# Editing a nanobody against a DUF4325 domain-containing protein

The target was a DUF4325 domain-containing protein from Ignavibacteriales.

Target sequence: MKLYIKDIVQDTYTNAAGFALLTVLKSHLTDGQSIILSFKDSAPTSSSFLNSSIGELLDDYGFNTFKKMIKFVDLSSTQSQVLKNYFQACDCKS

Starting nanobody, numbered sequentially along its chain: DVQLVESGGGLVQPGGSLRLSCAASESVIRYNTMAWYRQGPGEQRELVAVIDTGSRTAYADSVKGRFTISRDNAKNMVYLLMSNLRPEDTAVYYCNRVGGSPWGQGTQVTVSS

Predicted structure:
């Protein structure tokens, strides 16, 4: 299932918006669907936003399962670096 | 079609309180993450409060400690209790499921002396 962040949230900076994204992602993952998450036309995400969205998923599923279930697409070079740094900070290299 | 009806807005003095109500179908309220949003004059609609299908919540920093979102699945209602209201809280308030459309008409909240 392909989802666009810009259609789900009004910002990519706040903890509340990240929580909103989390709940939509979890609803699809609980149904057994894999997700393609598009960053098209969205601003780069803050660490606060990522902690309440992607970070919560990593805590719930673990990195290996997370990688199988969610793919990120349409990343700007800036957003790609943000995610790379985030996963390195989470010690999610493996 | 999803039909969302916001109510409970009005004119209130700074420091006052209001409770907003959101009515919709069982399928909208019970099975979705619900949120309140607001849009002030010339502004973009912003997220105010979120509640998942259970009781877990999140709030915008500007309203944290003053606003409380809740749901009553038996009545198919979502509420926003607003206290210690400020002039900058003046906006049209909308409820919706996260990522949802269409929007209801909203309910006007005006905080003014």
């Amino acid at each position: 299932m392909k989802l666009y962040i810009k259609d789900i949230v009004q910002d990519t900076y706040t903890n509340a918006a990240g929580f909103a994204l989390l709940t939509v992602l979890k609803s699809h993952l609980t149904d057994g669907q894999s997700i393609i998450l598009s960053f098209k036309d969205s601003a780069p995400t803050s660490s606060s936003f990522l902690n309440s969205s992607i970070g919560e998923l990593l805590d719930d599923y673990g990195f290996n399962t997370f990688k199988k279930m969610i793919k990120f697409v349409d990343l700007s070079s800036t957003q790609s670096q943000v995610l790379k740094n985030y996963f390195q900070a989470c010690d999610c290299k493996s | 079609d999803v039909q969302l009806v916001e109510s409970g807005g009005g004119l209130v003095q700074p420091g006052g309180s209001l409770r907003l109500s959101c009515a919709a179908s069982e399928s909208v309220i019970r099975y979705n993450t619900m949120a309140w949003y607001r849009q002030g004059p010339g502004e973009q609609r912003e997220l105010v409060a979120v509640i998942d299908t259970g009781s877990r919540t999140a709030y915008a920093d500007s309203v944290k400690g003053r606003f409380t979102i809740s749901r009553d699945n038996a009545k198919n209602m979502v509420y926003l209790l607003m206290s210690n209201l400020r002039p900058e809280d003046t906006a049209v308030y909308y409820c919706n499921r996260v990522g949802g459309s269409p929007w209801g008409q909203g309910t006007q909240v005006t905080v003014s002396s």

All structures and binding effects here were computed, not measured.

## CDR1 and CDR2 along the target helix

With p.Thr33Asn + p.Tyr59Trp, binding was expected to fall far below that of the starting design. Binder Thr33, in CDR1, had packed against and hydrogen-bonded to target Thr23, while Tyr59 in CDR2 only grazed target Ala16. Asparagine lacks threonine's methyl group and tryptophan adds bulk, but the mutant could not be placed reliably on the target, so neither could be blamed individually.

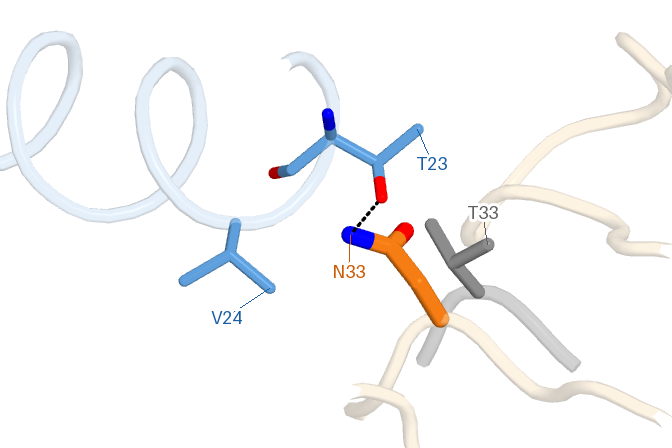
The p.Thr33Asn edit, with the old side chain in gray, the new one in orange, and target Thr23 and Val24 in blue. In every panel, a dashed line is a polar contact in that particular model; the description keeps to bonds found in a majority of the models.

Against the starting design, p.Val50Tyr + p.Arg56Ser + p.Ala58Val was predicted to be far worse. All three original CDR2 residues had rested on target Phe19, and binder Arg56 also formed a salt bridge with target Glu56. No dependable pose emerged. Serine gave up the charge, and the two larger side chains may have crowded the target's ring.

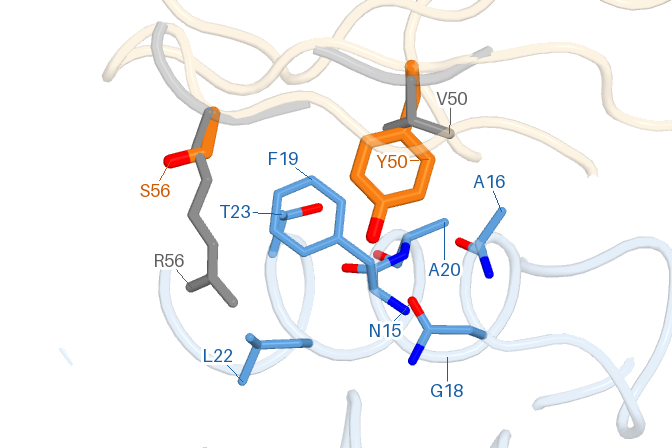
The p.Val50Tyr + p.Arg56Ser edits laid onto the earlier pose, near target Ala16, Phe19, Ala20 and Thr23.

What p.Arg56Lys + p.Val98Pro produced was much weaker predicted binding. Val98, in CDR3, had made hydrophobic contact with target Ile8, Ala20 and Val24. Proline restricts the backbone, and lysine keeps arginine's charge with less reach, but without a credible complex the cause remained unclear.

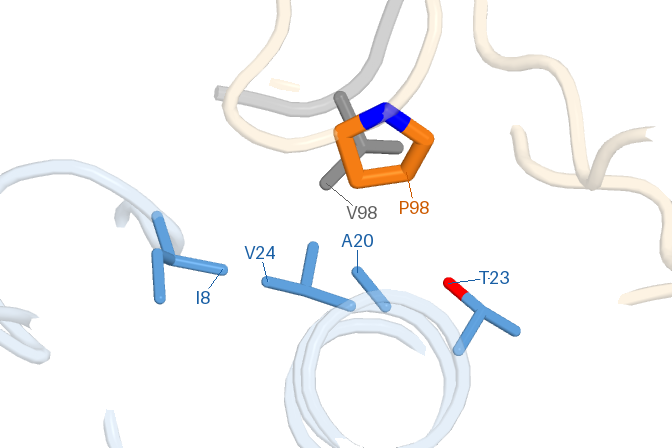
The p.Val98Pro edit beside target Ile8, Ala20, Thr23 and Val24.

The computed verdict on p.Val50Ile + p.Asp52Thr + p.Tyr59Lys was a large loss. Binder Val50 had sat against target Phe19 and Ala20, whereas its CDR2 neighbors Asp52 and Tyr59 made only marginal contact. The mutant's placement was uncertain. Even one extra carbon at position 50 may have been too much, although the two charge changes could also have mattered.

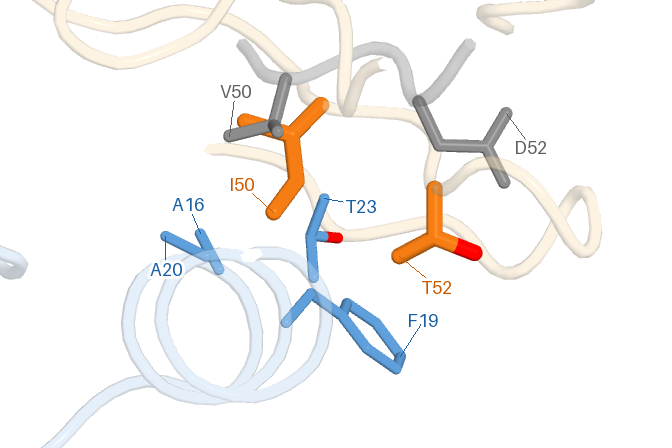
The p.Val50Ile + p.Asp52Thr edits with target Ala16, Phe19, Ala20 and Thr23.

Once p.Arg56Lys + p.Thr57Ile went in, binding was expected to drop sharply. Binder Thr57 had only brushed target Phe19, while binder Arg56 lay on that ring and paired with target Glu56. The new contacts could not be established, but keeping a positive charge at position 56 was apparently not enough in this mutant.

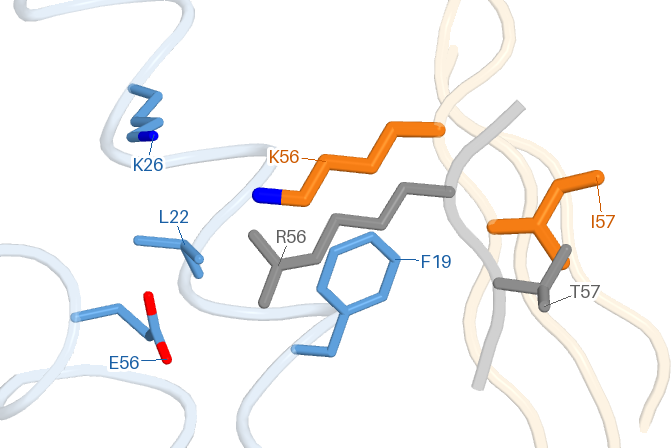
The p.Arg56Lys + p.Thr57Ile edits near target Phe19, Leu22, Lys26 and Glu56.

Compared with the start, p.Thr33Ser + p.Asp52His came out far worse in the prediction. Serine kept the hydroxyl group that threonine had offered target Thr23 but lost the methyl. Histidine put a ring where binder Asp52 had just reached target Phe19 and Thr23. No trustworthy pose was available to show which change mattered.

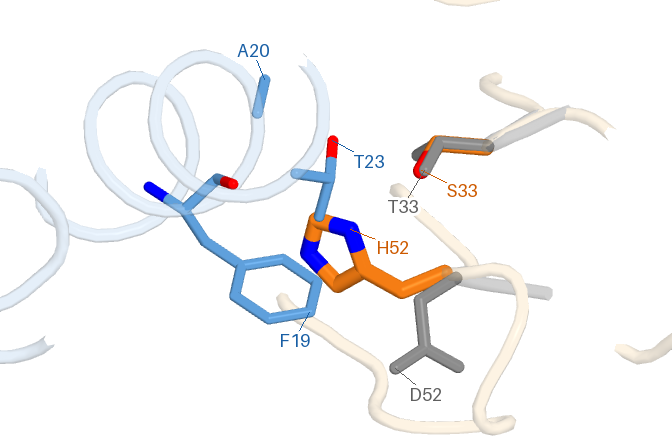
The p.Thr33Ser + p.Asp52His edits laid onto the earlier pose, with target Phe19, Ala20 and Thr23.

The mutant p.Arg56Val + p.Thr57Val + p.Gly99Gln gave much weaker modelled binding, leaving the start as the best design so far. Valine could not replace binder Arg56's salt bridge, and glutamine added a side chain where Gly99 in CDR3 had skimmed target Asp7 and Ile8. Either might explain why no clear binding mode appeared.

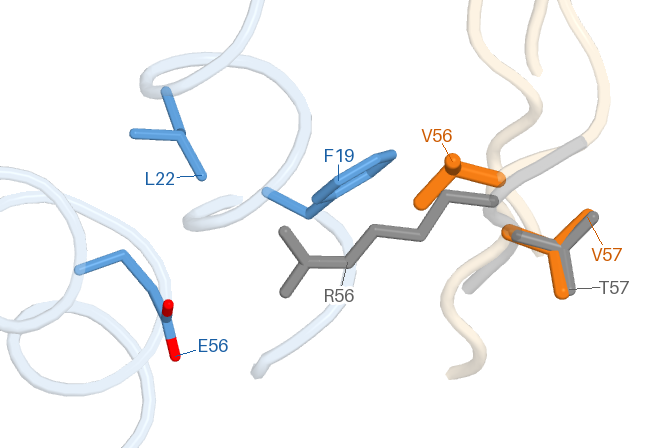
The p.Arg56Val + p.Thr57Val edits beside target Phe19, Leu22 and Glu56.

## Binder position 33 and the CDR2 contacts

For p.Val28Ile + p.Thr33Ala, the prediction was a gain, and this mutant became the best design so far. Binder Ala33 still packed on target Thr23 without the hydrogen bond, so that bond appeared dispensable. A hydroxyl must shed water to enter an interface, and a plain methyl may have filled the spot at lower cost. Position 28, also in CDR1, had no steady target contact before or after. That made Ala33 the likelier contributor, though an indirect effect of Ile28 could not be excluded.

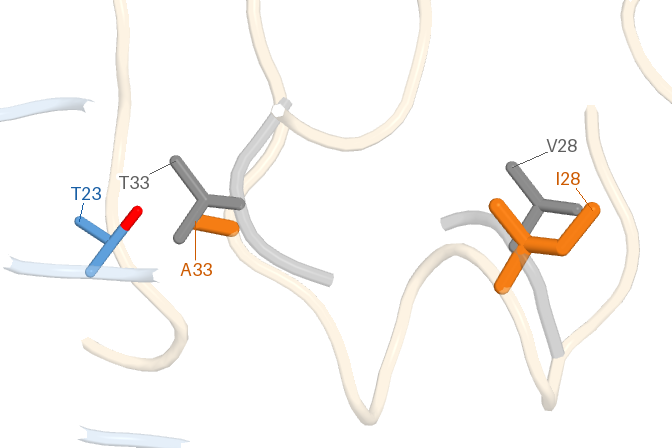
The p.Val28Ile + p.Thr33Ala edits with target Thr23.

With p.Arg56Gln + p.Gly99Ile added to that design, binding was expected to decrease greatly. Binder Arg56 had packed on target Phe19 and bridged to target Glu56, while also lying near the like charge of target Lys26. Neutral glutamine would remove both attraction and repulsion, and isoleucine may have crowded target Asp7 and Ile8. The pose was too uncertain to tell.

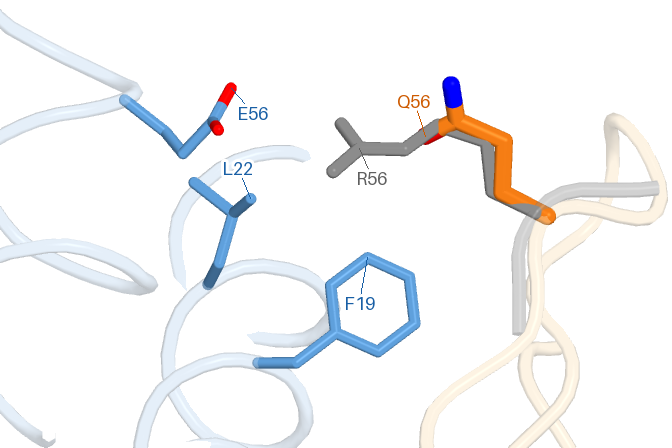
The p.Arg56Gln edit laid onto the earlier pose, near target Phe19, Leu22 and Glu56.

Set against the best design so far, p.Ala33Ser + p.Asp52Tyr + p.Ala58Ser was predicted to be worse. Between them, the original residues had covered target Ala16, Phe19 and Thr23, but the mutant sat differently. Its Tyr52 packed on target Leu58 and Asp59 and hydrogen-bonded to the backbone of target Cys90. Its Ser33 lightly touched target Asn51, Gly55 and Tyr86, and its Ser58 grazed target Cys92. The new contacts apparently did not make up for those left behind.

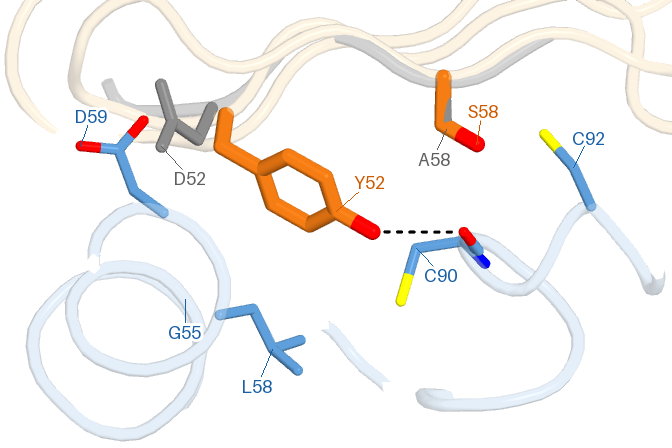
The p.Asp52Tyr + p.Ala58Ser edits, with the old binder laid onto the new pose, near target Gly55, Leu58, Asp59, Cys90 and Cys92.

## CDR3 near target Ile8 and Ala20

What p.Arg56Lys + p.Val98Pro + p.Ser101Thr produced was tighter predicted binding, and all three edits were carried forward. Binder Lys56 stayed on target Phe19, losing the salt bridge to target Glu56 but also the close approach to target Lys26. Binder Pro98 kept valine's contact with target Ala20 but not Val24, and position 101 in CDR3 made no steady contact either way.

The contacts alone did not explain the gain, though less repulsion or a stiffer CDR3 might have helped. The same edits at 56 and 98 had fared very badly on the starting design, so their effect seemed to depend on binder Ile28, Ala33 or Thr101.

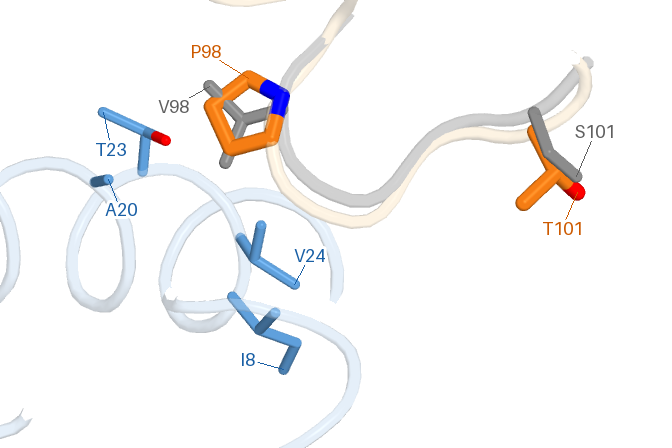
The p.Val98Pro + p.Ser101Thr edits with target Ile8, Ala20, Thr23 and Val24.

The computed call on p.Ala33Thr + p.Pro98Val was a large loss. Binder Ala33 and Pro98 had rested on target Thr23 and Ala20, respectively, and restoring the starting residues left no convincing complex. Every mutant combining Thr33 with Lys56 had now done very poorly, hinting that the lysine needed alanine at 33, although none isolated that relationship.

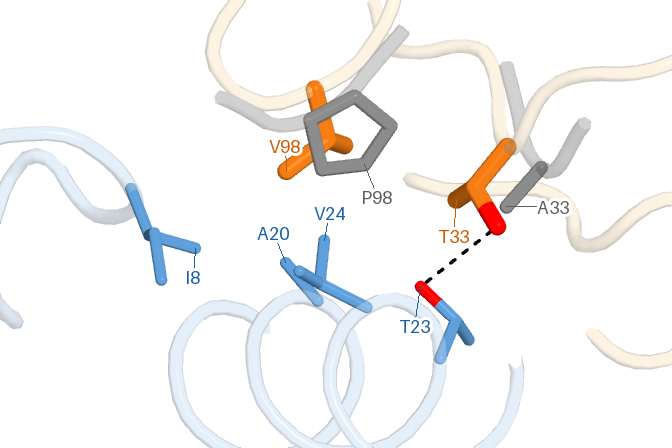
The p.Ala33Thr + p.Pro98Val edits beside target Ile8, Ala20, Thr23 and Val24.

After p.Ala58Pro + p.Gly99Leu, binding was expected to fall far below that of the best design so far. Binder Ala58 had nestled against target Ala16 and Phe19, and binder Gly99 had just reached target Asp7 and Ile8. The mutant had no well-defined placement. Proline may have distorted the CDR2 backbone, or leucine may have lacked room.

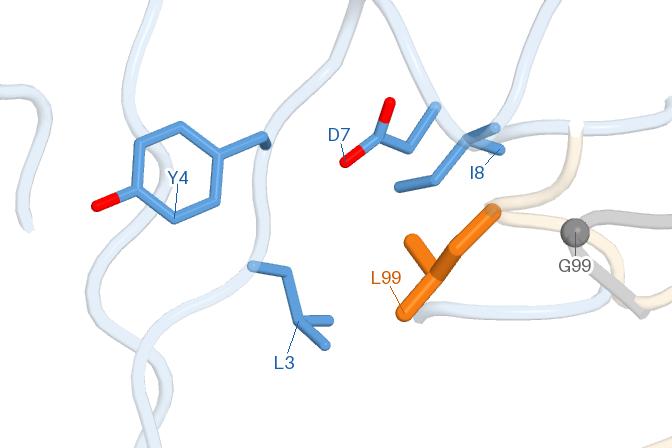
The p.Gly99Leu edit near target Leu3, Tyr4, Asp7 and Ile8.

## Around target Phe19 and the CDR3 edge

Relative to the best design so far, p.Val50Arg + p.Asp52Glu + p.Gly99Tyr was modelled as far worse. Binder Val50 and Asp52 had both leaned on target Phe19, and no reliable arrangement replaced those contacts. Burying a long, charged arginine in valine's place was plausibly costly, though the other two edits added bulk as well.

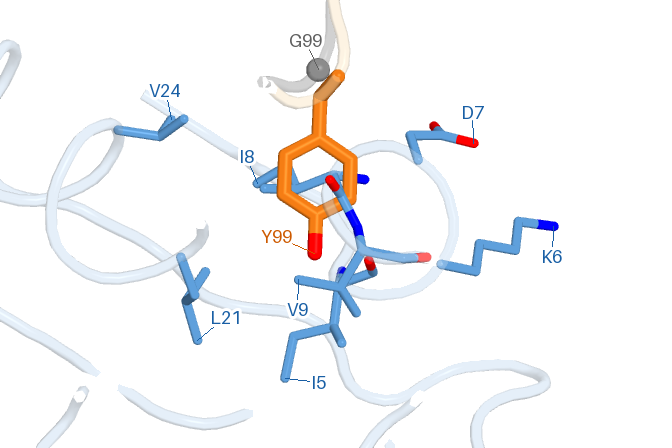
The p.Gly99Tyr edit laid onto the earlier pose, among target residues including Asp7, Ile8, Leu21 and Val24.

The combination p.Ala33Met + p.Val50Ile + p.Gly99Asn yielded much weaker predicted binding. It enlarged the binder residues that had packed on target Thr23 and Phe19, along with the glycine beside target Asp7 and Ile8. The added volume may have held the surfaces apart, but the geometry was too doubtful to confirm that.

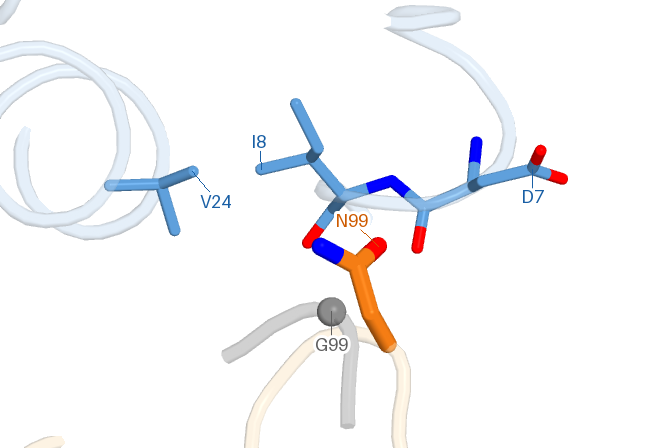
The p.Gly99Asn edit with target Asp7, Ile8 and Val24.

The prediction for p.Ala33Leu + p.Thr57Ser + p.Gly99Ala was a heavy loss. Leucine needed more room than alanine against target Thr23, while serine trimmed a residue that had scarcely met target Phe19. No settled pose resulted. Even alanine can exclude backbone shapes open to glycine, so the edit at 99 may also have contributed.

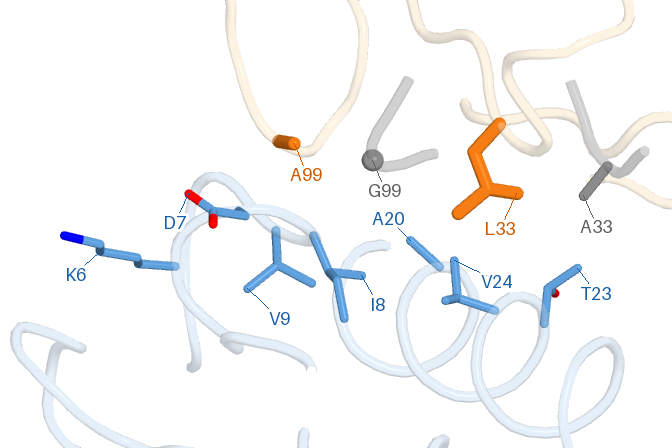
The p.Ala33Leu + p.Gly99Ala edits near target Asp7, Ile8, Ala20, Thr23 and Val24.

With p.Asp52Tyr + p.Ala58Gly + p.Tyr59Phe, binding was expected to weaken greatly. Glycine removed the methyl that had met target Ala16 and Phe19, tyrosine added a large ring where aspartate had touched target Phe19, and phenylalanine dropped a peripheral hydroxyl. A disturbed fit around the target's ring was a reasonable guess, but the mutant could not be positioned with confidence.

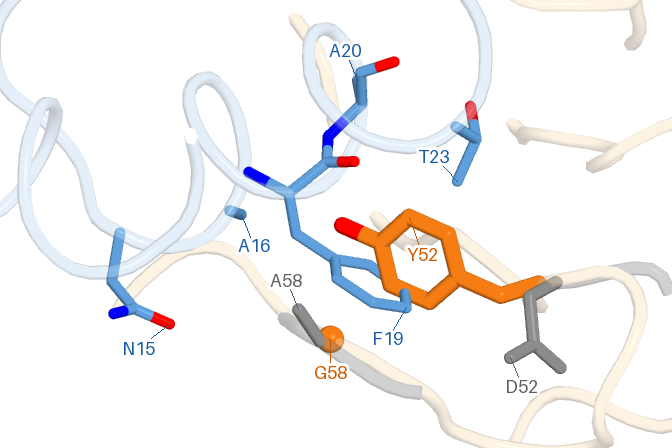
The p.Asp52Tyr + p.Ala58Gly edits laid onto the earlier pose, with target Asn15, Ala16, Phe19, Ala20 and Thr23.

Next to the best design so far, p.Val50Leu + p.Lys56Gly + p.Gly99Tyr was computed to be far worse. Binder Val50 and Lys56 had both contacted target Phe19; leucine reshaped one side chain and glycine deleted the other, while tyrosine added bulk near target Asp7 and Ile8. Lacking a believable pose, the mutant offered no way to separate those effects.

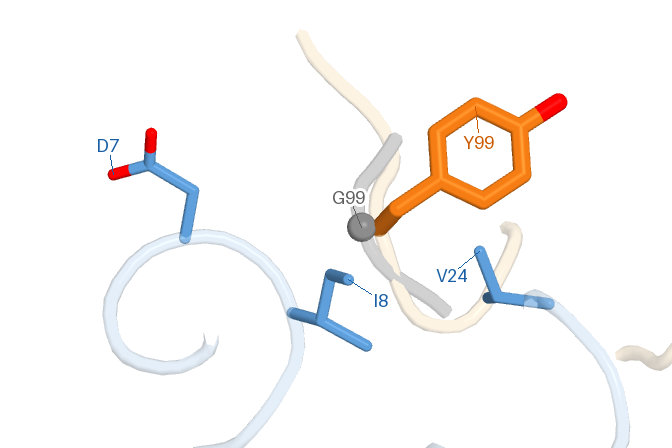
The p.Gly99Tyr edit laid onto the earlier pose, beside target Asp7, Ile8 and Val24.

## The interface as a whole

The best design overall carried p.Val28Ile + p.Thr33Ala + p.Arg56Lys + p.Val98Pro + p.Ser101Thr. It was predicted to bind far better than the start, with moderate confidence in the modelled interface.

Final sequence: DVQLVESGGGLVQPGGSLRLSCAASESIIRYNAMAWYRQGPGEQRELVAVIDTGSKTAYADSVKGRFTISRDNAKNMVYLLMSNLRPEDTAVYYCNRPGGTPWGQGTQVTVSS

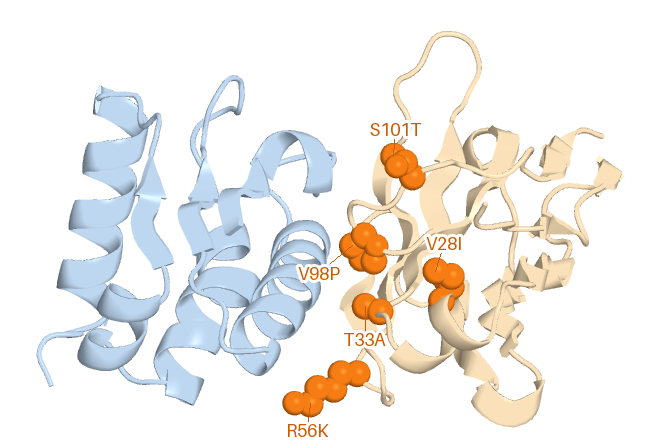
The whole final complex, with the target in pale blue, the binder in pale orange and the side chains that differ from the start as orange spheres.

The predictions favored a binder that laid mostly compact side chains against the helical face formed by target Ala16, Phe19, Ala20 and Thr23. Target Phe19 was the center, surrounded by the binder's small hydrophobic Val50 and Ala58, short Asp52 and long, positive Lys56. Binder Ala33 met target Thr23, and binder Pro98 met target Ala20. Two framework residues that were never edited, aromatic Tyr37 and aliphatic Leu47, packed on target Gln10 and Ala16, respectively.

Close fit seemed to matter more than polar pairing, since predicted binding improved despite the loss of a hydrogen bond and a salt bridge. Lys56 and Pro98 were favored only alongside Ile28, Ala33 and Thr101, so those binder residues were best treated as a set. The predictions went against mutants that enlarged Val50, put polar or bulky residues in place of Ala33, replaced Asp52 or Ala58, removed the positive charge at 56, or gave Gly99 a side chain. Because those edits always came in groups, each was a caution rather than a proven rule.